Fitting an antibody to a polar site on a glycosyltransferase 2-like protein

A surface that mixes acids, bases, amides and scattered hydrophobic side chains poses a chemical problem: a binder has to cover the nonpolar patches while replacing the hydrogen bonds that polar groups made with water. Here that surface belonged to a glycosyltransferase 2-like domain-containing protein from Acinetobacter baumannii, and the binder was an antibody Fv. All structures and binding effects described below came from computation, not experiment.

Target sequence: MFSVLSSIYHKEQPEHFNTCMESIWDNQTLKPTEIVLIEDGPLTPELDQVIAQWQKKLGNVLRVTKLEKNVGTGKAKNIGLQECNYDIVSIVDTDDIYVPERFENRLNFYNKILKFLLLEDKFLNLLRILEIR

Starting antibody: VH: EVQLVESGGGLVQPGGSLRLSCAASGFTDSGRNSHWVRQAPGKGLEWVASIRPRLGVSSYADSVKGRFTISADTSKNTAYLQMNSLRAEDTAVYYCARKLDPEDAPLDVLRAFAYWGQGTLVTVSS VL: DIQMTQSPSSLSASVGDRVTITCRASQSINNYLAWYQQKPGKAPKLLIYSASNLQSGVPSRFSGSRSGTDFTLTISSLQPEDFATYYCQQDSIVPRTFGQGTKVEIK

The two are predicted to dock like this:
């Protein structure tokens, strides 16, 4: 079980966001347990509409948290980490497109390392970092 | 059986410091995020701070940023709130709170505080 | 911060009455709203999550509903143990905010 985390702000293009969402959900061989999206300040009406369409499609899987003003991608993602329900978090950018096997391959790699290092709780916490490269 | 127990409250002068503790028991995951919520006498509830120990992130209400520090000791399943530069408006009962375990609950209940301690009173007065 | 306005601020009712408490959000919060009960000297207790879902162990006389940014907690038949202050809480916009509370008194 894992979370996907992203942030979005008003300059994002609705088409890019839509294509990103398709790549992290529809096209994935392994779907995320939840997608946490941080609205980093007020968005455009067009972005609001696209986000609402995805919320209707995904239901509780797409979890949106709003910030009243733009604080920047680093702070927005830190706030988003607090909102994730799972310790395994994949951070994605809304202007990227992800290959269909991305989450399956990364989770398999994480689980192999985790099995190897089960004896060290503090070291295990370091291996739960947001993205294994 | 889940239980949260706060401690460390008391009377302190303005500018002083206190450290609150929240000891958790009955949780299977000692790395769960913890929250502090306060209630001034005769007033409503205000979120103060949250920590997610395994992800190494914490967050604070604007009213306490720079003065309060939340921390956790996962080996003791205990969260702490270090309160410095205390002011009269910090006078409140301080509750610790937690959410349900994500393995045991639907995602929509995980936005709410399912578990609360009984609170510890902090009084900031000359 | 988003304002959560509860009404009424207090009410008195008899055992068996239907009691309705409202909470209005100043912005859209989807269904990301919880209701808590707090008795004097006690911690809050979660009653309703996601606007309308009853928390485990909460009596079925409690219910929640949503119409746009207006949210309602209903107690269908008030019992003596229901005198308390009730708080709504939104979880859509950071920081999380609570309503000011509604005190329910039993006659």

Numbering is sequential along each chain. At the start, heavy-chain CDR-H2 lay against target L81, Q82 and D87, CDR-H3 reached target N60, R63, N85 and Y86, and light-chain CDR-L3 ran along the target strand bearing K66.

Design 1. Heavy-chain L107E (CDR-H3) with light-chain R96Q (CDR-L3) was expected to give a much weaker binder than the start. The leucine had rested against target N60 and Y86, and the arginine had formed a salt bridge with target E83. The variant could not be placed reliably, so lost packing and lost charge pairing were both only possible explanations.

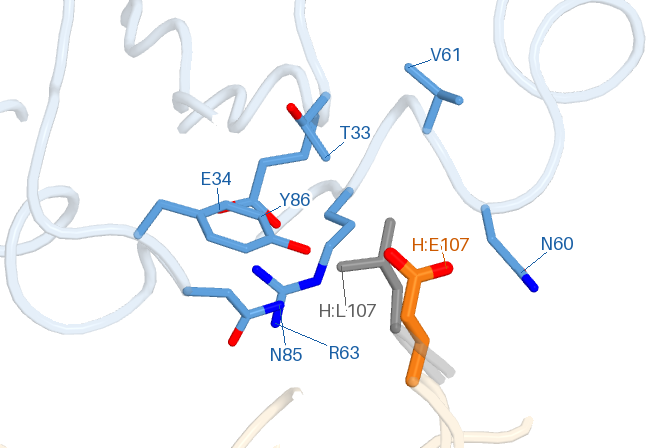
Heavy-chain L107E near target N60, R63 and Y86, with the old side chain gray, the new one orange and target residues blue. The close-ups each come from a single predicted structure, whose polar contacts are dashed; the text goes by what most predictions agree on, which may be fewer bonds.

Design 2. Light-chain D91N and S92N, both in CDR-L3, were predicted to be harmful. N91 removed a negative charge near target E83 but found no lasting partner, while N92 kept the backbone hydrogen bond to target K66. Light-chain I93 lost touch with target E68. Relieving an apparent repulsion was not enough, and the start remained the best design so far.

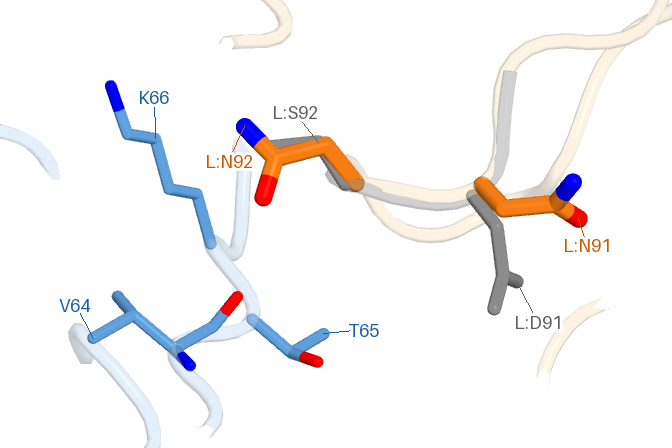
Light-chain D91N and S92N with target V64, T65 and K66.

Design 3. Heavy-chain L55F and S58T, both in CDR-H2, made the antibody more likely to bind, by the model. The leucine had touched target L81 and D87; the larger ring also reached target V89 and I129. Position 58 only grazed target Q82 either way. Wider hydrophobic coverage was a plausible cause, though neither change was tested alone. Both were carried forward.

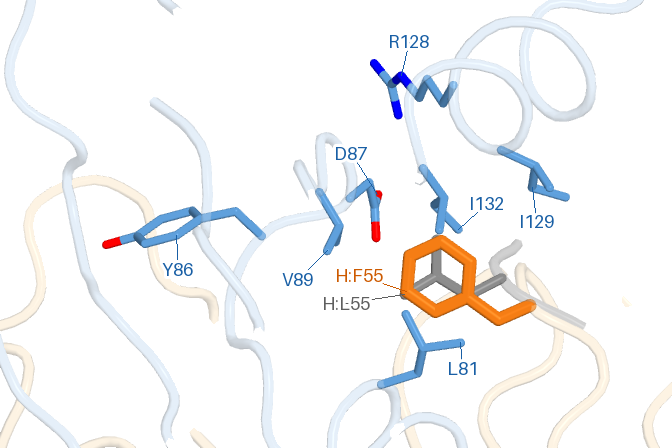
Heavy-chain L55F among target L81, D87, V89 and I129.

Design 4. Heavy-chain V57L (CDR-H2) was expected to make a stronger binder. Like valine, leucine lay against target N78, L81 and Q82 and kept a backbone hydrogen bond to Q82, so its extra carbon may simply have filled the space better. Elsewhere, light-chain D91 gained a backbone hydrogen bond with target R63, while heavy-chain F55 left target I129. This became the best design so far.

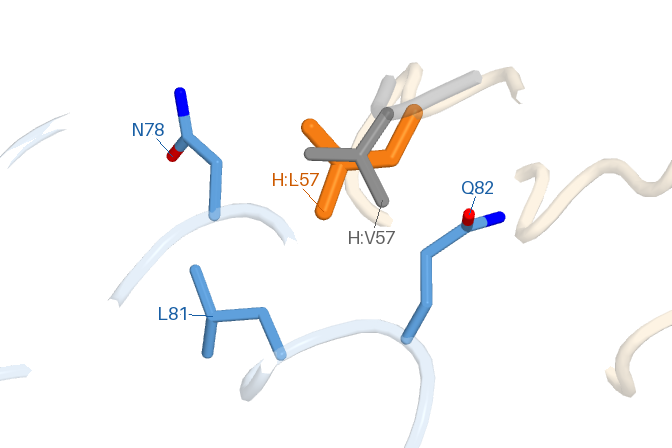
Heavy-chain V57L against target N78, L81 and Q82.

Design 5. With heavy-chain S50N (CDR-H2) and light-chain S92L (CDR-L3), binding became far less likely, by the model. N50 hydrogen-bonded to target Q82, which serine had only brushed, but heavy-chain N33 and L57 lost their bonds to that residue. L92 leaned on target R63 and gave up the backbone bond to target K66. The new contacts apparently did not repay the disruption, and the pair was dropped.

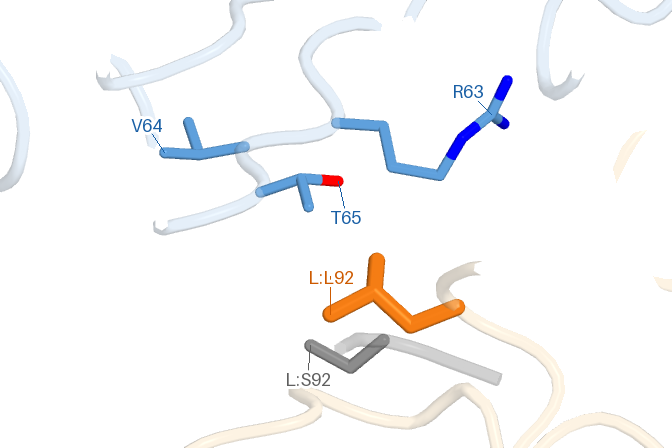
Light-chain S92L near target R63, V64 and T65, with the old binder laid onto the new pose.

Design 6. Heavy-chain R54F (CDR-H2) was predicted to be very harmful. Arginine had formed a salt bridge with target D87. Phenylalanine touched target D87 and R128 but could not pair with the carboxylate, and light-chain D91 also lost its bonds to target R63. As a lone change, this suggested that position 54 was valuable for its charge more than its bulk.

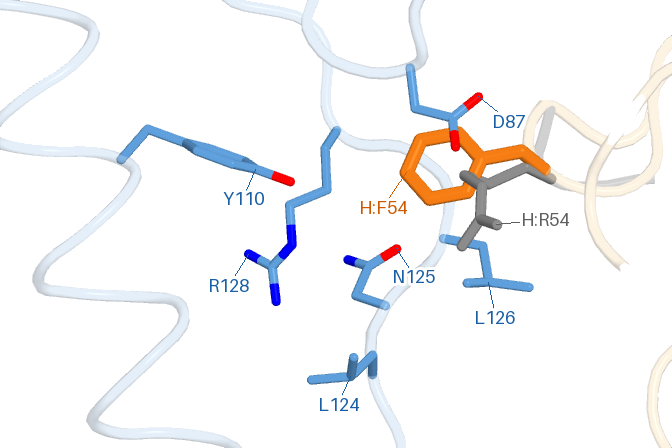
Heavy-chain R54F beside target D87 and R128.

Design 7. Heavy-chain D108T (CDR-H3) and light-chain N30Y (CDR-L1) were expected to yield a far weaker binder. Threonine stayed against target N60 without the aspartate's hydrogen bond. Tyrosine went well beyond the asparagine's slight contact with target Q55, also reaching V64 and K66 and hydrogen-bonding to E39. Despite these gains, light-chain D91 lost its hold on target R63, which may have contributed. Neither change was kept.

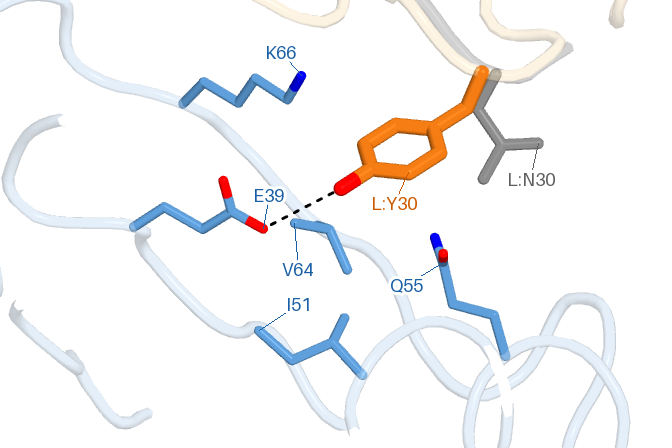
Light-chain N30Y with target E39, Q55, V64 and K66.

Design 8. Heavy-chain L57V with light-chain I93Y and R96G (both CDR-L3) left the antibody less likely to bind, by the model. Valine kept the same target neighbors, and Y93 added target L67 to the isoleucine's contacts with K66 and E68. Glycine, however, abolished the salt bridge to target E83. Undoing design 4 and removing that charge pair were both reasonable suspects.

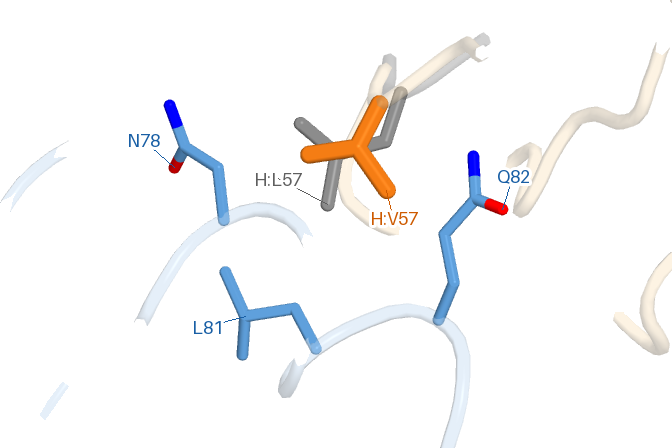
Heavy-chain L57V against target N78, L81 and Q82.

Design 9. Light-chain D91Y (CDR-L3) was predicted to be harmful. In the best design so far, the aspartate made a salt bridge and a backbone hydrogen bond with target R63, despite lying near target E83. Tyrosine made no persistent contact. In this setting the attraction probably outweighed the repulsion, and D91 stayed.

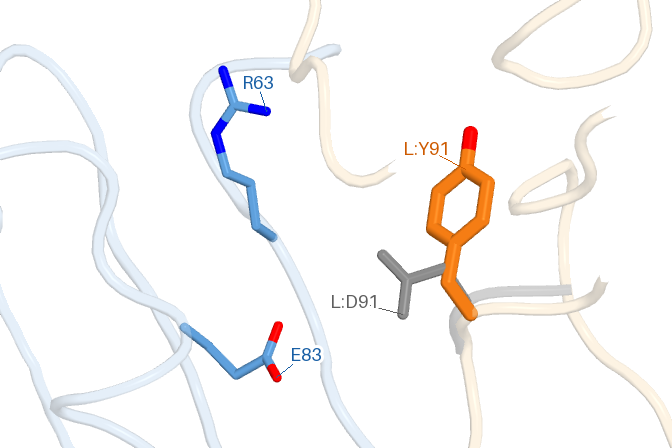
Light-chain D91Y near target R63 and E83.

Design 10. Heavy-chain S50A (CDR-H2) with light-chain Y32F (CDR-L1) was expected to be a much weaker binder. Each change removed a hydroxyl. Position 50 still only skimmed target Q82, but the tyrosine had hydrogen-bonded to target Q55 and the backbone of V64, and phenylalanine hardly reached either. That pointed toward the tyrosine hydroxyl, without isolating it.

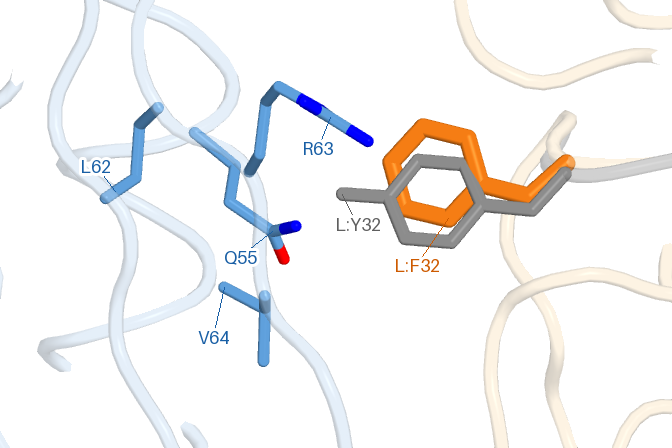
Light-chain Y32F near target Q55, R63 and V64.

Design 11. Heavy-chain R32S (CDR-H1) and L57Y (CDR-H2) were together predicted to be strongly harmful. Serine lost the arginine's hydrogen bond to the backbone of target N85. Tyrosine retained the leucine's contacts and added a hydrogen bond to target N78, but light-chain D91 let go of target R63. The larger ring may have shifted the fit, although the blame could not be divided.

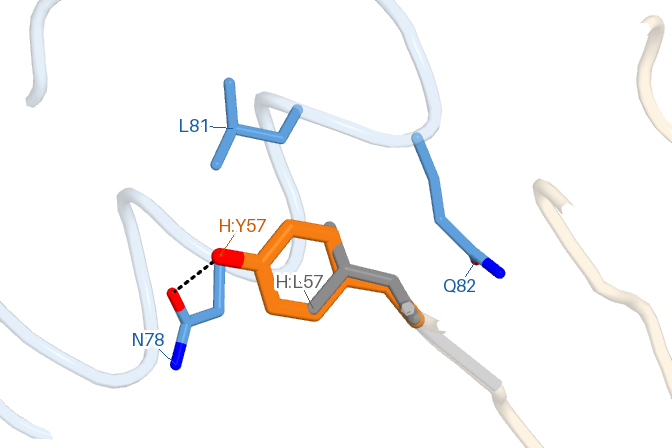
Heavy-chain L57Y against target N78, L81 and Q82.

Design 12. The model made binding far less likely after heavy-chain P102I (CDR-H3) and light-chain S92N (CDR-L3). Proline had nestled against target N85 and Y86, whereas isoleucine made no stable contact. N92 preserved the backbone bond to target K66 and added packing there. Proline's rigidity may have held the loop in place, but S92N had also appeared in an earlier setback.

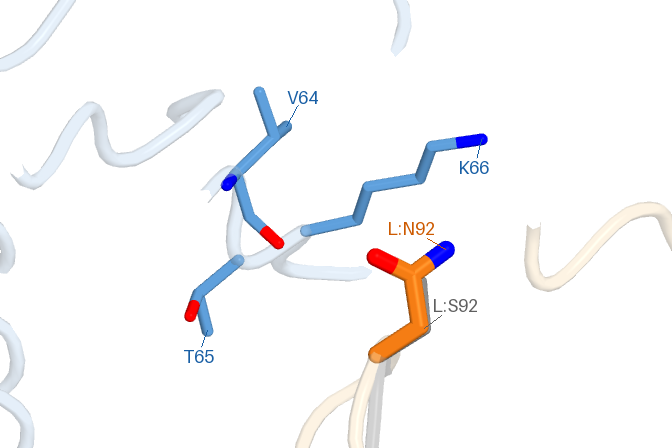
Light-chain S92N alongside target V64, T65 and K66.

Design 13. Heavy-chain L57Y with light-chain D91H was expected to produce a far weaker binder. These changes replaced the leucine covering target L81 and the acid paired with target R63. No trustworthy binding arrangement emerged, so contacts could not explain the result. Design 4 remained the best design so far.

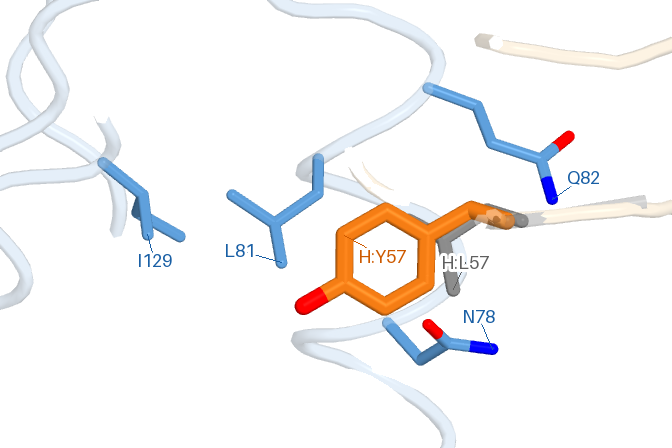
Heavy-chain L57Y with target N78, L81, Q82 and I129.

Design 14. Heavy-chain F55Y (CDR-H2) and light-chain I93Q (CDR-L3) were predicted to be harmful. Tyrosine hydrogen-bonded to the backbone of target D87 but gave up the phenylalanine's contacts with target L81 and V89. Glutamine kept target K66 and lost E68. Both changes added polarity and reduced packing, probably a poor exchange here.

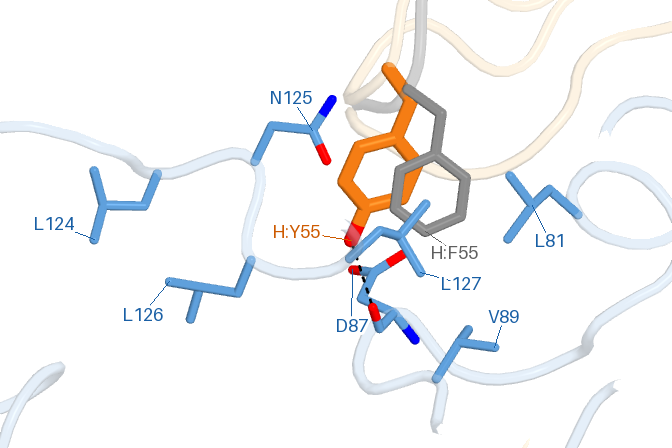
Heavy-chain F55Y near target L81, D87 and V89.

Design 15. Heavy-chain R32H and S34T (CDR-H1) with light-chain V94L (CDR-L3) gave what was expected to be a stronger binder. Histidine lost the arginine's bond to target N85, so that bond was evidently dispensable, and position 34 made no regular contact before or after. Leucine kept the valine's backbone bond to target K66 and extended its packing from target L67 to T65. Heavy-chain N33 and S50 also gained hydrogen bonds to target Q82. No single change could be credited, and all three were kept.

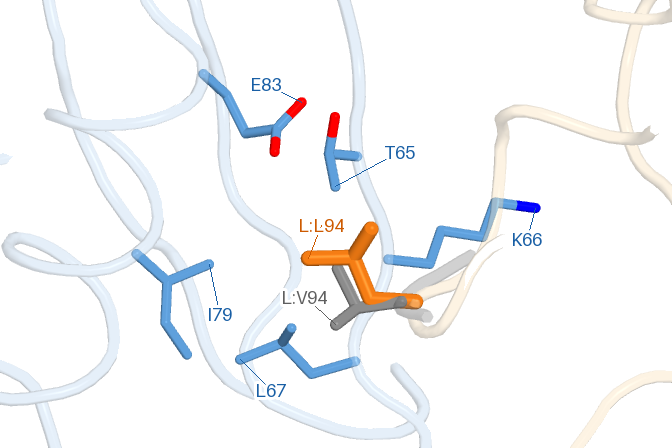
Light-chain V94L with target T65, K66 and L67.

Design 15 was the best overall, with a confidently modelled interface, and was predicted to be a far stronger binder than the start. It carried heavy-chain R32H, S34T, L55F, V57L and S58T, plus light-chain V94L.

Final antibody: VH: EVQLVESGGGLVQPGGSLRLSCAASGFTDSGHNTHWVRQAPGKGLEWVASIRPRFGLTSYADSVKGRFTISADTSKNTAYLQMNSLRAEDTAVYYCARKLDPEDAPLDVLRAFAYWGQGTLVTVSS VL: DIQMTQSPSSLSASVGDRVTITCRASQSINNYLAWYQQKPGKAPKLLIYSASNLQSGVPSRFSGSRSGTDFTLTISSLQPEDFATYYCQQDSILPRTFGQGTKVEIK

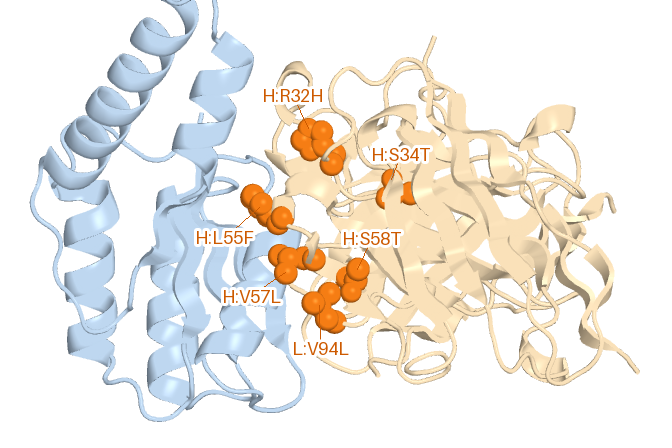
The whole final complex, with the target pale blue, the binder pale orange and side chains that differ from the start as orange spheres.

For this target, the predictions favor hydrophobic side chains of the right size: phenylalanine at heavy-chain 55 over target L81 and V89, leucine at heavy-chain 57 beside target N78 and Q82, and, less certainly, leucine at light-chain 94 over target T65 and L67. Heavy-chain P102 and L107 cover target Y86. Around this packing, the favored design pairs heavy-chain R52 and R54 with target D87, and light-chain R96 with target E83. Small polar residues at heavy-chain 33, 50 and 59 satisfy target Q82, light-chain Y32 bonds to target Q55, and the backbone of light-chain 92 and 94 pairs with target K66.

The predictions argue most directly against aromatic replacements for heavy-chain R54 or light-chain D91, although the latter's salt bridge was absent from the final model. Combined changes also caution against tyrosine at heavy-chain 55 or 57, and against adding contacts at the expense of established salt bridges and backbone hydrogen bonds.